A loop tyrosine, flanked by an aspartate and a leucine, was the landmark of this site on the FKBP-type PPIase domain of trigger factor from Leptospira borgpetersenii serovar Hardjo-bovis. The starting nanobody met it with CDR3 and laid framework aromatics against its neighbours.

Target sequence: GDIIDMEYTVCEKGQEPKNASNTSNDYHLGHENNLKGFDENLYGLGVGDRKEFSHTFPEDYLQNEVAGKTFEYSVTIKALYVNILP

Starting nanobody: QVQLQESGGGLVQPGGSLRLSCIASGRTFSIDEMGWFRQVPGKERTFVSGINWNGGSTYYVNSVKGRFTISRDRAKNTVYLQMNSLKPEDTAVYYCAALAMSYLQQYWGQGTQVTVSS

Computed backbone of the complex, before any changes:
Amino acid sequence: GDIIDMEYTVCEKGQEPKNASNTSNDYHLGHENNLKGFDENLYGLGVGDRKEFSHTFPEDYLQNEVAGKTFEYSVTIKALYVNILP
Amino acid sequence: QVQLQESGGGLVQPGGSLRLSCIASGRTFSIDEMGWFRQVPGKERTFVSGINWNGGSTYYVNSVKGRFTISRDRAKNTVYLQMNSLKPEDTAVYYCAALAMSYLQQYWGQGTQVTVSS
């Protein structure tokens, strides 16, 4: 799968955003350890694209206070690394 | 990607102590938090304790507060769980877990058995 750099904000559903931007570099789309259901929101986006979506965390997520809850993301694609075919 | 390796499980009498260790390897620079879950056969894994990697804030399920202490050594990429005043109810397979890539990935170890029995 493709590799991206992205910047995002996240807040619990029904709450106002209050955190500064987070950054994830060298994020491998489709990696087996990625949060289930998260990457489906990112396919088709190009550099500079922004997308808002909801994601529900797994019940066995390490941050117990977040596990099983739904959060609202706003993601901006900062870089995209794709395989180049001949 | 991150690999996790637990150690320190075993058999101990009620009231005894054990110290679990979990060493992370691979892309450890991306670790955000580490922690522990436990699982009794036939039941879902349940949260035990976690620690924020950079800030060091700790979290515990109520049933272990005052008995278990989580800590980390960032230079060794290792998280520890000191388990004191162990009870038969603490018997389980203990799994190390890690959050990585700005909380967007979760990794698991293979587990280590802790048995508290007379």

Every structure and binding effect here was computed, not measured. Numbering runs sequentially along each chain rather than following an antibody scheme.

Round 1 tried Y107→N in CDR3, and computed binding stayed about level with the start, which remained the running best. The tyrosine had rested against target H31 and N33. Asparagine let go of H31 but hydrogen-bonded to N33, plausibly an even trade.

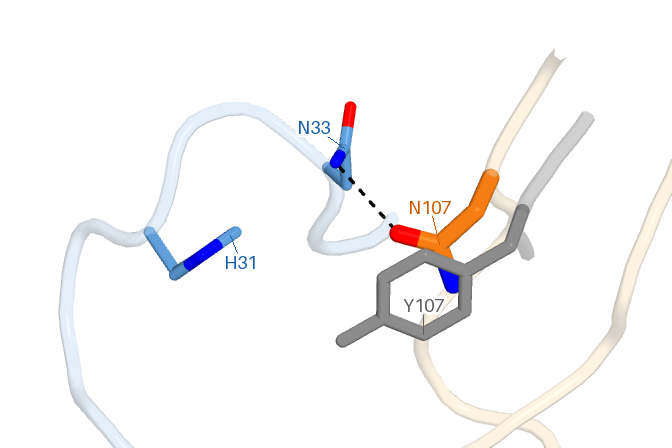
Y107→N beside target H31 and N33, with the old side chain gray, the new one orange and target residues blue. In every panel, a dashed line is a polar contact in that particular model; the text follows the consensus of the predictions, so the two can differ.

In round 2, S102→P in CDR3 came out far behind in the prediction. The serine had hydrogen-bonded through its backbone to target Y8 and also bonded to the main chain of target T23. The variant could not be placed reliably; proline, lacking both hydroxyl and amide hydrogen, may have removed those bonds or distorted the loop.

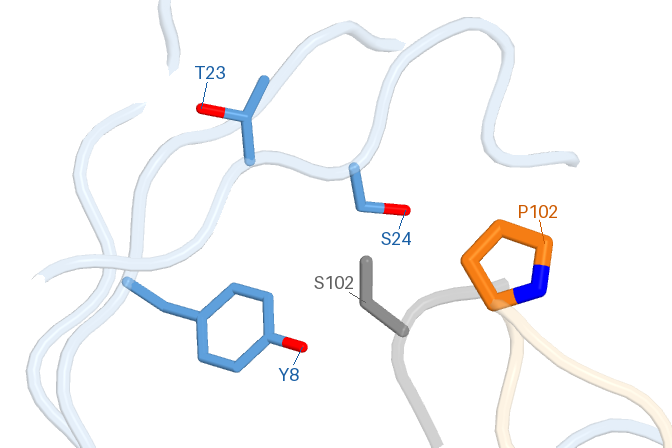
S102→P with target Y8, T23 and S24.

Round 3, Q106→P in CDR3, underperformed badly in silico. This glutamine had bridged two target loops, its backbone bonding to N33 while its side chain lay on Y61 and bonded to the main chain of D60 and L62. No dependable complex emerged, but proline presumably could not span that gap.

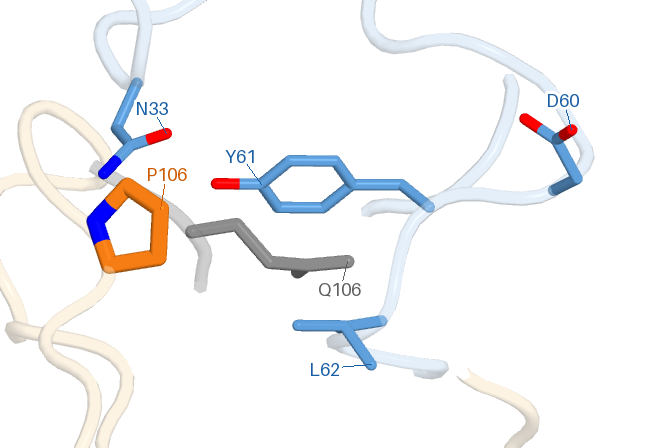
Q106→P with target N33, D60, Y61 and L62.

With A98→F in round 4, computed binding fell steeply. The CDR3 alanine had only grazed target L62, and the variant found no convincing position. A phenyl ring may have crowded either the interface or the base of the binder's own loop.

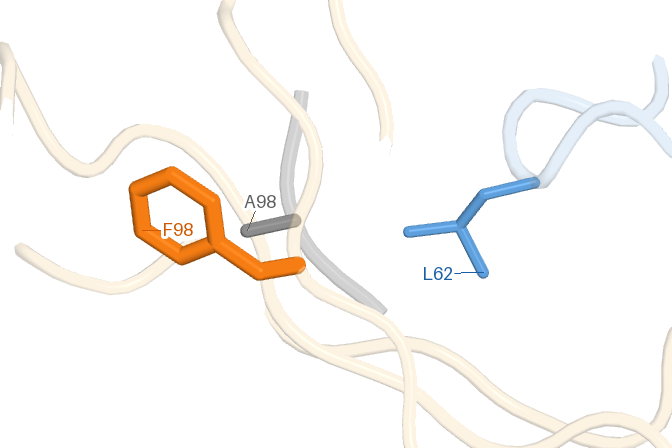
A98→F near target L62.

Round 5 introduced R27→Y in CDR1, and the predicted effect was neutral. The arginine's salt bridge to target D26 disappeared and tyrosine made no lasting contact in exchange, suggesting that the ion pair had contributed little.

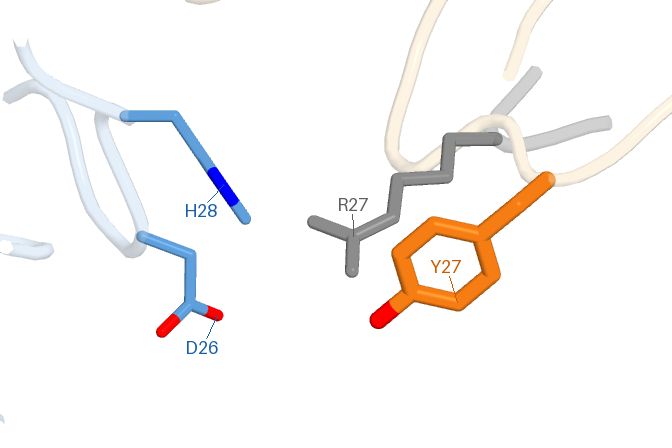
R27→Y with target D26 and H28.

For E33→W in CDR1, round 6, the predicted effect was strongly negative. The glutamate had leaned on target Q63 and hydrogen-bonded to it. Tryptophan left the binding mode unresolved, perhaps because a bulky indole was a poor substitute for a carboxylate beside that amide.

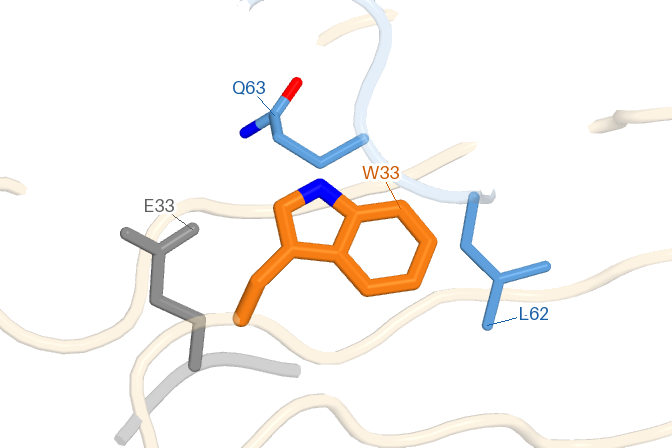
E33→W with target L62 and Q63.

Round 7, R27→N, left computed binding essentially unchanged. Like tyrosine, asparagine gave up the bridge to target D26 without finding a stable partner, strengthening the case that this charge pair was dispensable.

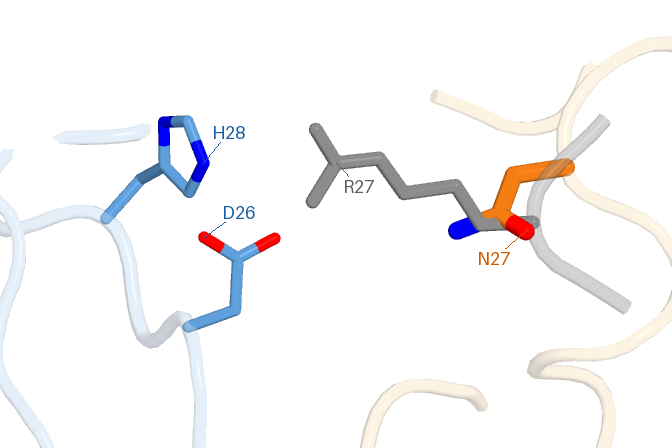
R27→N with target D26 and H28.

L104→I, in round 8, underperformed in silico by a wide margin. The CDR3 leucine had nestled among target Y8, Y27 and F38, its backbone paired with that of target L35. Isoleucine yielded no trustworthy placement. Since it is just as hydrophobic but branches closer to the backbone, this aromatic pocket seemed to select for shape.

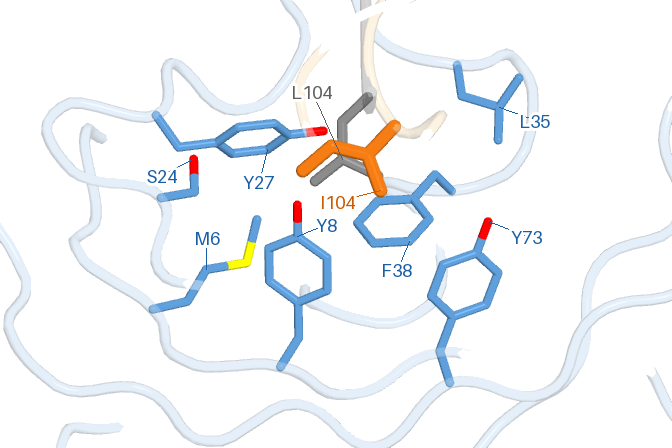
L104→I among target residues including Y8, Y27, L35 and F38.

Round 9 tested E33→D, which came out ahead in the prediction and became the running best. Aspartate preserved both the hydrogen bond and the packing with target Q63, and binder Y59 in CDR2 now settled against that glutamine too. The shorter acid may have allowed a closer fit while offering the same chemistry.

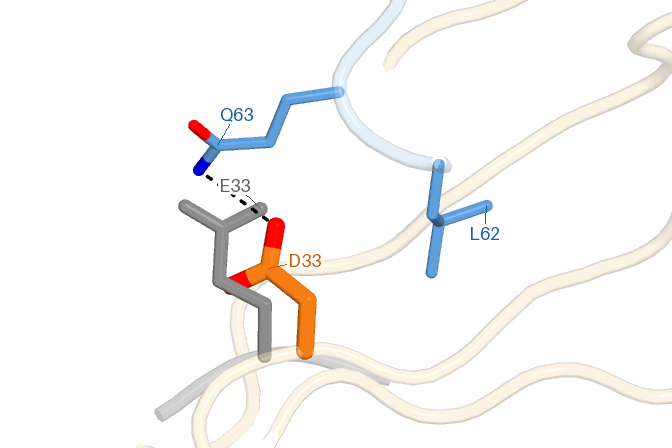
E33→D with target L62 and Q63.

In round 10, Q106→L sent computed binding sharply down from the new running best. Leucine is similar in size to glutamine, but its side chain cannot hydrogen-bond to the backbone of target D60 and L62. With no reliable structure to inspect, the loss of that amide, shared with the proline variant, was the likeliest explanation.

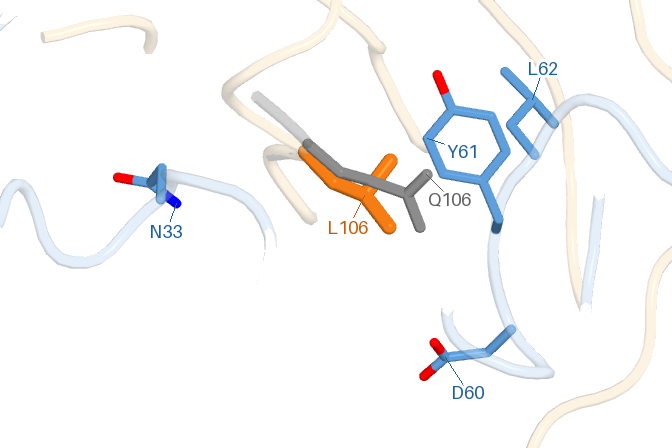
Q106→L laid onto the earlier design's pose, with target N33, D60, Y61 and L62.

Round 11 brought L99→Y in CDR3 and a large negative predicted effect. The leucine had lain across target Y61, L62 and Q63. The variant's position was uncertain, though a long, rigid phenol probably exceeded the room available against this loop.

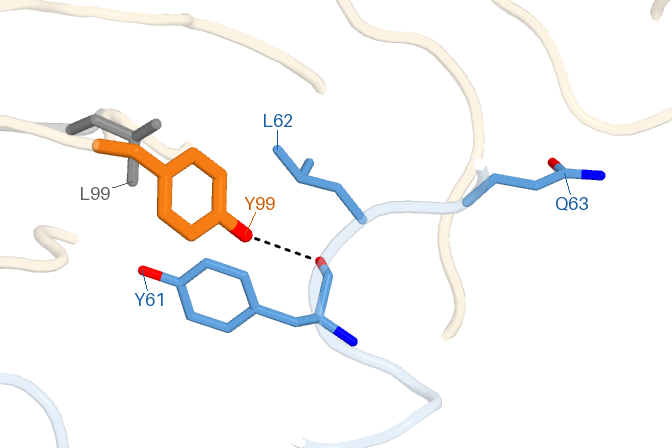
L99→Y with target Y61, L62 and Q63.

Y103→P, the CDR3 mutation of round 12, came out behind in the prediction. Proline retained the backbone hydrogen bond to target Y61 but lost the tyrosine's contact with target Q63. Binder Y59 also left Q63, and binder S102 lost its bonds to target Y8 and T23. New contacts, including a salt bridge from framework R45 to target D60, apparently did not compensate.

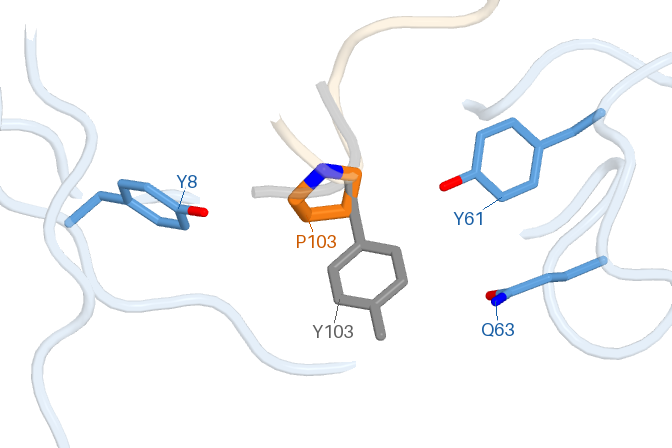
Y103→P with target Y8, Y61 and Q63.

Round 13 reversed a charge with D33→K, and computed binding dropped a long way. Lysine still hydrogen-bonded to target Q63 and now touched target L62; binder R45 paired with target D60, while binder Y59 came off Q63. Those shifts hardly explained so large a loss. Taken with the other variants here, it suggested a preference for a short, acidic side chain.

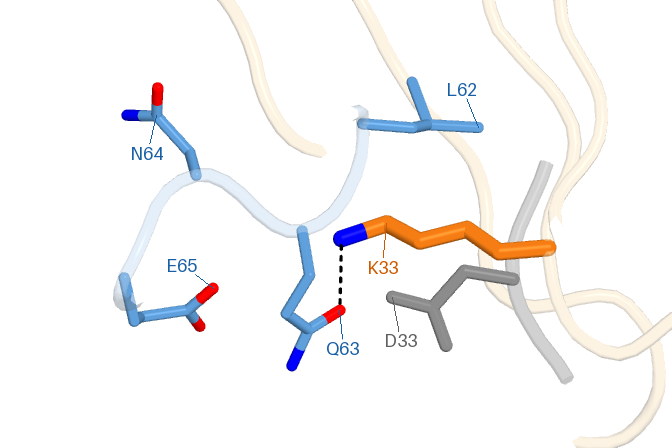
D33→K with target L62, Q63, N64 and E65.

In round 14, S102→K drew roughly level with the running best in silico and was not kept. Lysine only brushed target Y8 and T23, where serine had made hydrogen bonds. Those bonds therefore looked expendable, and proline's earlier penalty more likely reflected its constraint on the backbone.

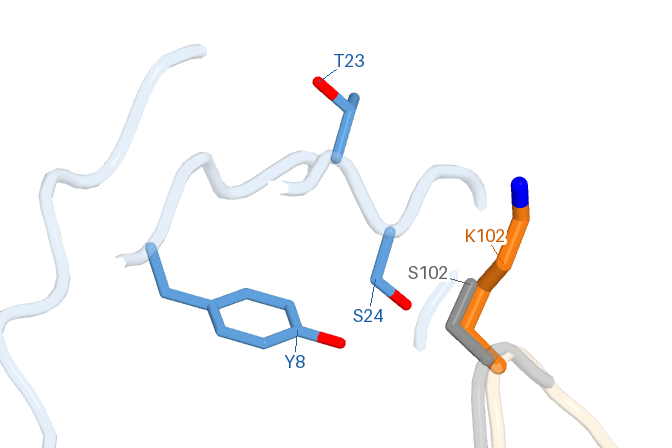
S102→K with target Y8, T23 and S24.

Round 15, M101→N in CDR3, outperformed the running best in silico and was carried forward alongside D33. Methionine had rested on target Y27, whereas asparagine hydrogen-bonded to target S24. A small polar group may have suited this strand's edge better. The salt bridge between binder R45 and target D60 also formed, although it had appeared in losing variants too.

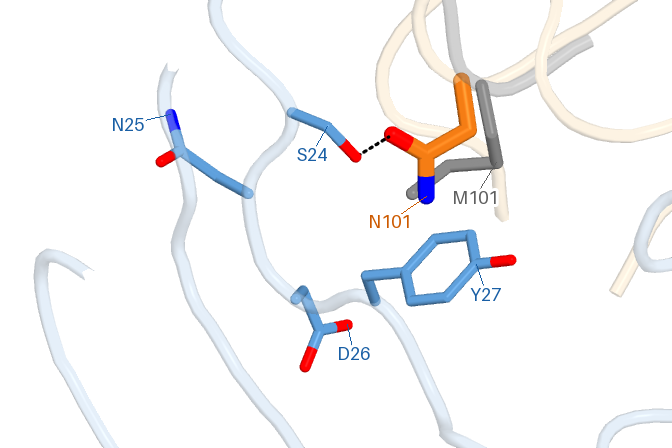
M101→N with target S24, N25, D26 and Y27.

With L99→V in round 16, computed binding went down. Valine still reached target Y61, L62 and Q63, but contacts further along CDR3 rearranged. Binder S102 lost its packing against target Y8 and its bond to T23, and binder Y103 its backbone bond to target Y61, while binder N101 and Y103 picked up target Y8 and V10, respectively. Leucine seemed to be the size that seated the loop, with valine too short and tyrosine too large.

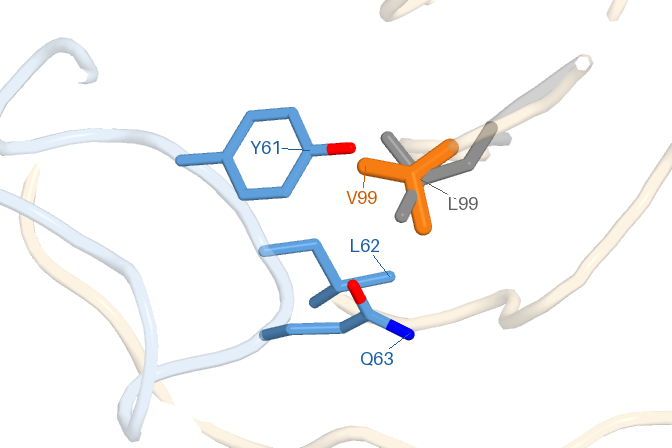
L99→V with target Y61, L62 and Q63.

Round 17 tried M34→L in CDR1, which made no appreciable difference to the prediction and was not adopted. Both side chains merely skimmed target L62. The bridge from binder R45 to target D60 vanished without evident cost, again suggesting a minor role.

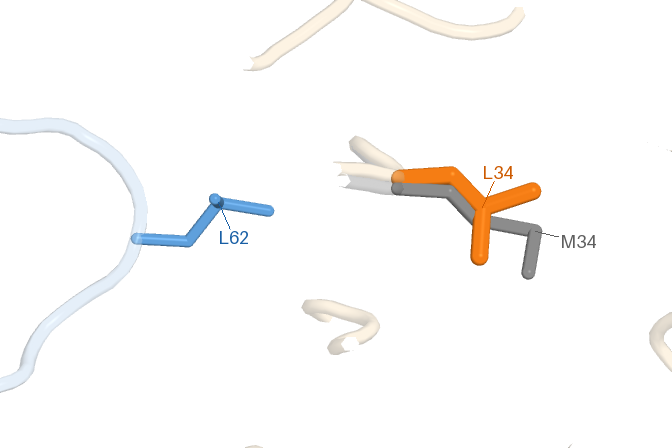
M34→L near target L62.

The best design overall was E33→D/M101→N, which came out far ahead of the starting nanobody in the prediction and had a confidently modelled interface.

Final nanobody: QVQLQESGGGLVQPGGSLRLSCIASGRTFSIDDMGWFRQVPGKERTFVSGINWNGGSTYYVNSVKGRFTISRDRAKNTVYLQMNSLKPEDTAVYYCAALANSYLQQYWGQGTQVTVSS

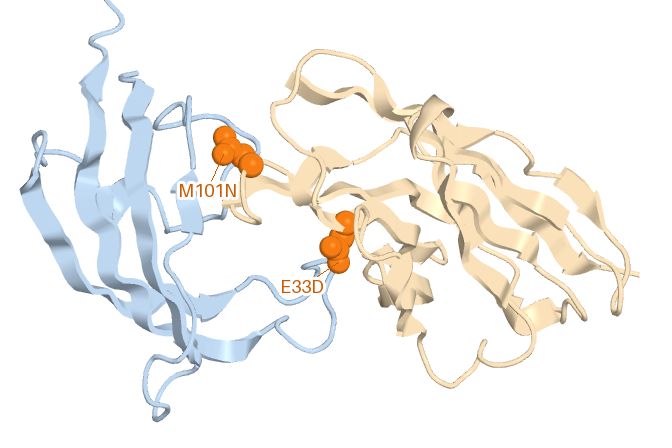
The whole final complex, with the target pale blue, the binder pale orange and the side chains of E33→D/M101→N as orange spheres.

What the predictions favored was a CDR3 anchored by three residues: leucine at 104 in the pocket of target Y8, Y27 and F38; glutamine at 106, linking target N33 to the backbone around Y61; and leucine at 99 against target Y61 to Q63. Around that core they preferred short polar side chains, with aspartate at binder 33 facing target Q63 and asparagine at 101 facing target S24. Framework F37, F47 and W108 covered the target loop from D60 to N64, though they were never varied.

Binder positions 27, 34 and 107 tolerated the substitutions tried, 102 accepted lysine, and the salt bridges seemed to matter little. The predictions argued against proline at 102, 103 or 106, a bulky ring at 33, 98 or 99, lysine at 33, a hydrophobic replacement at 106, and β-branched stand-ins for either anchoring leucine.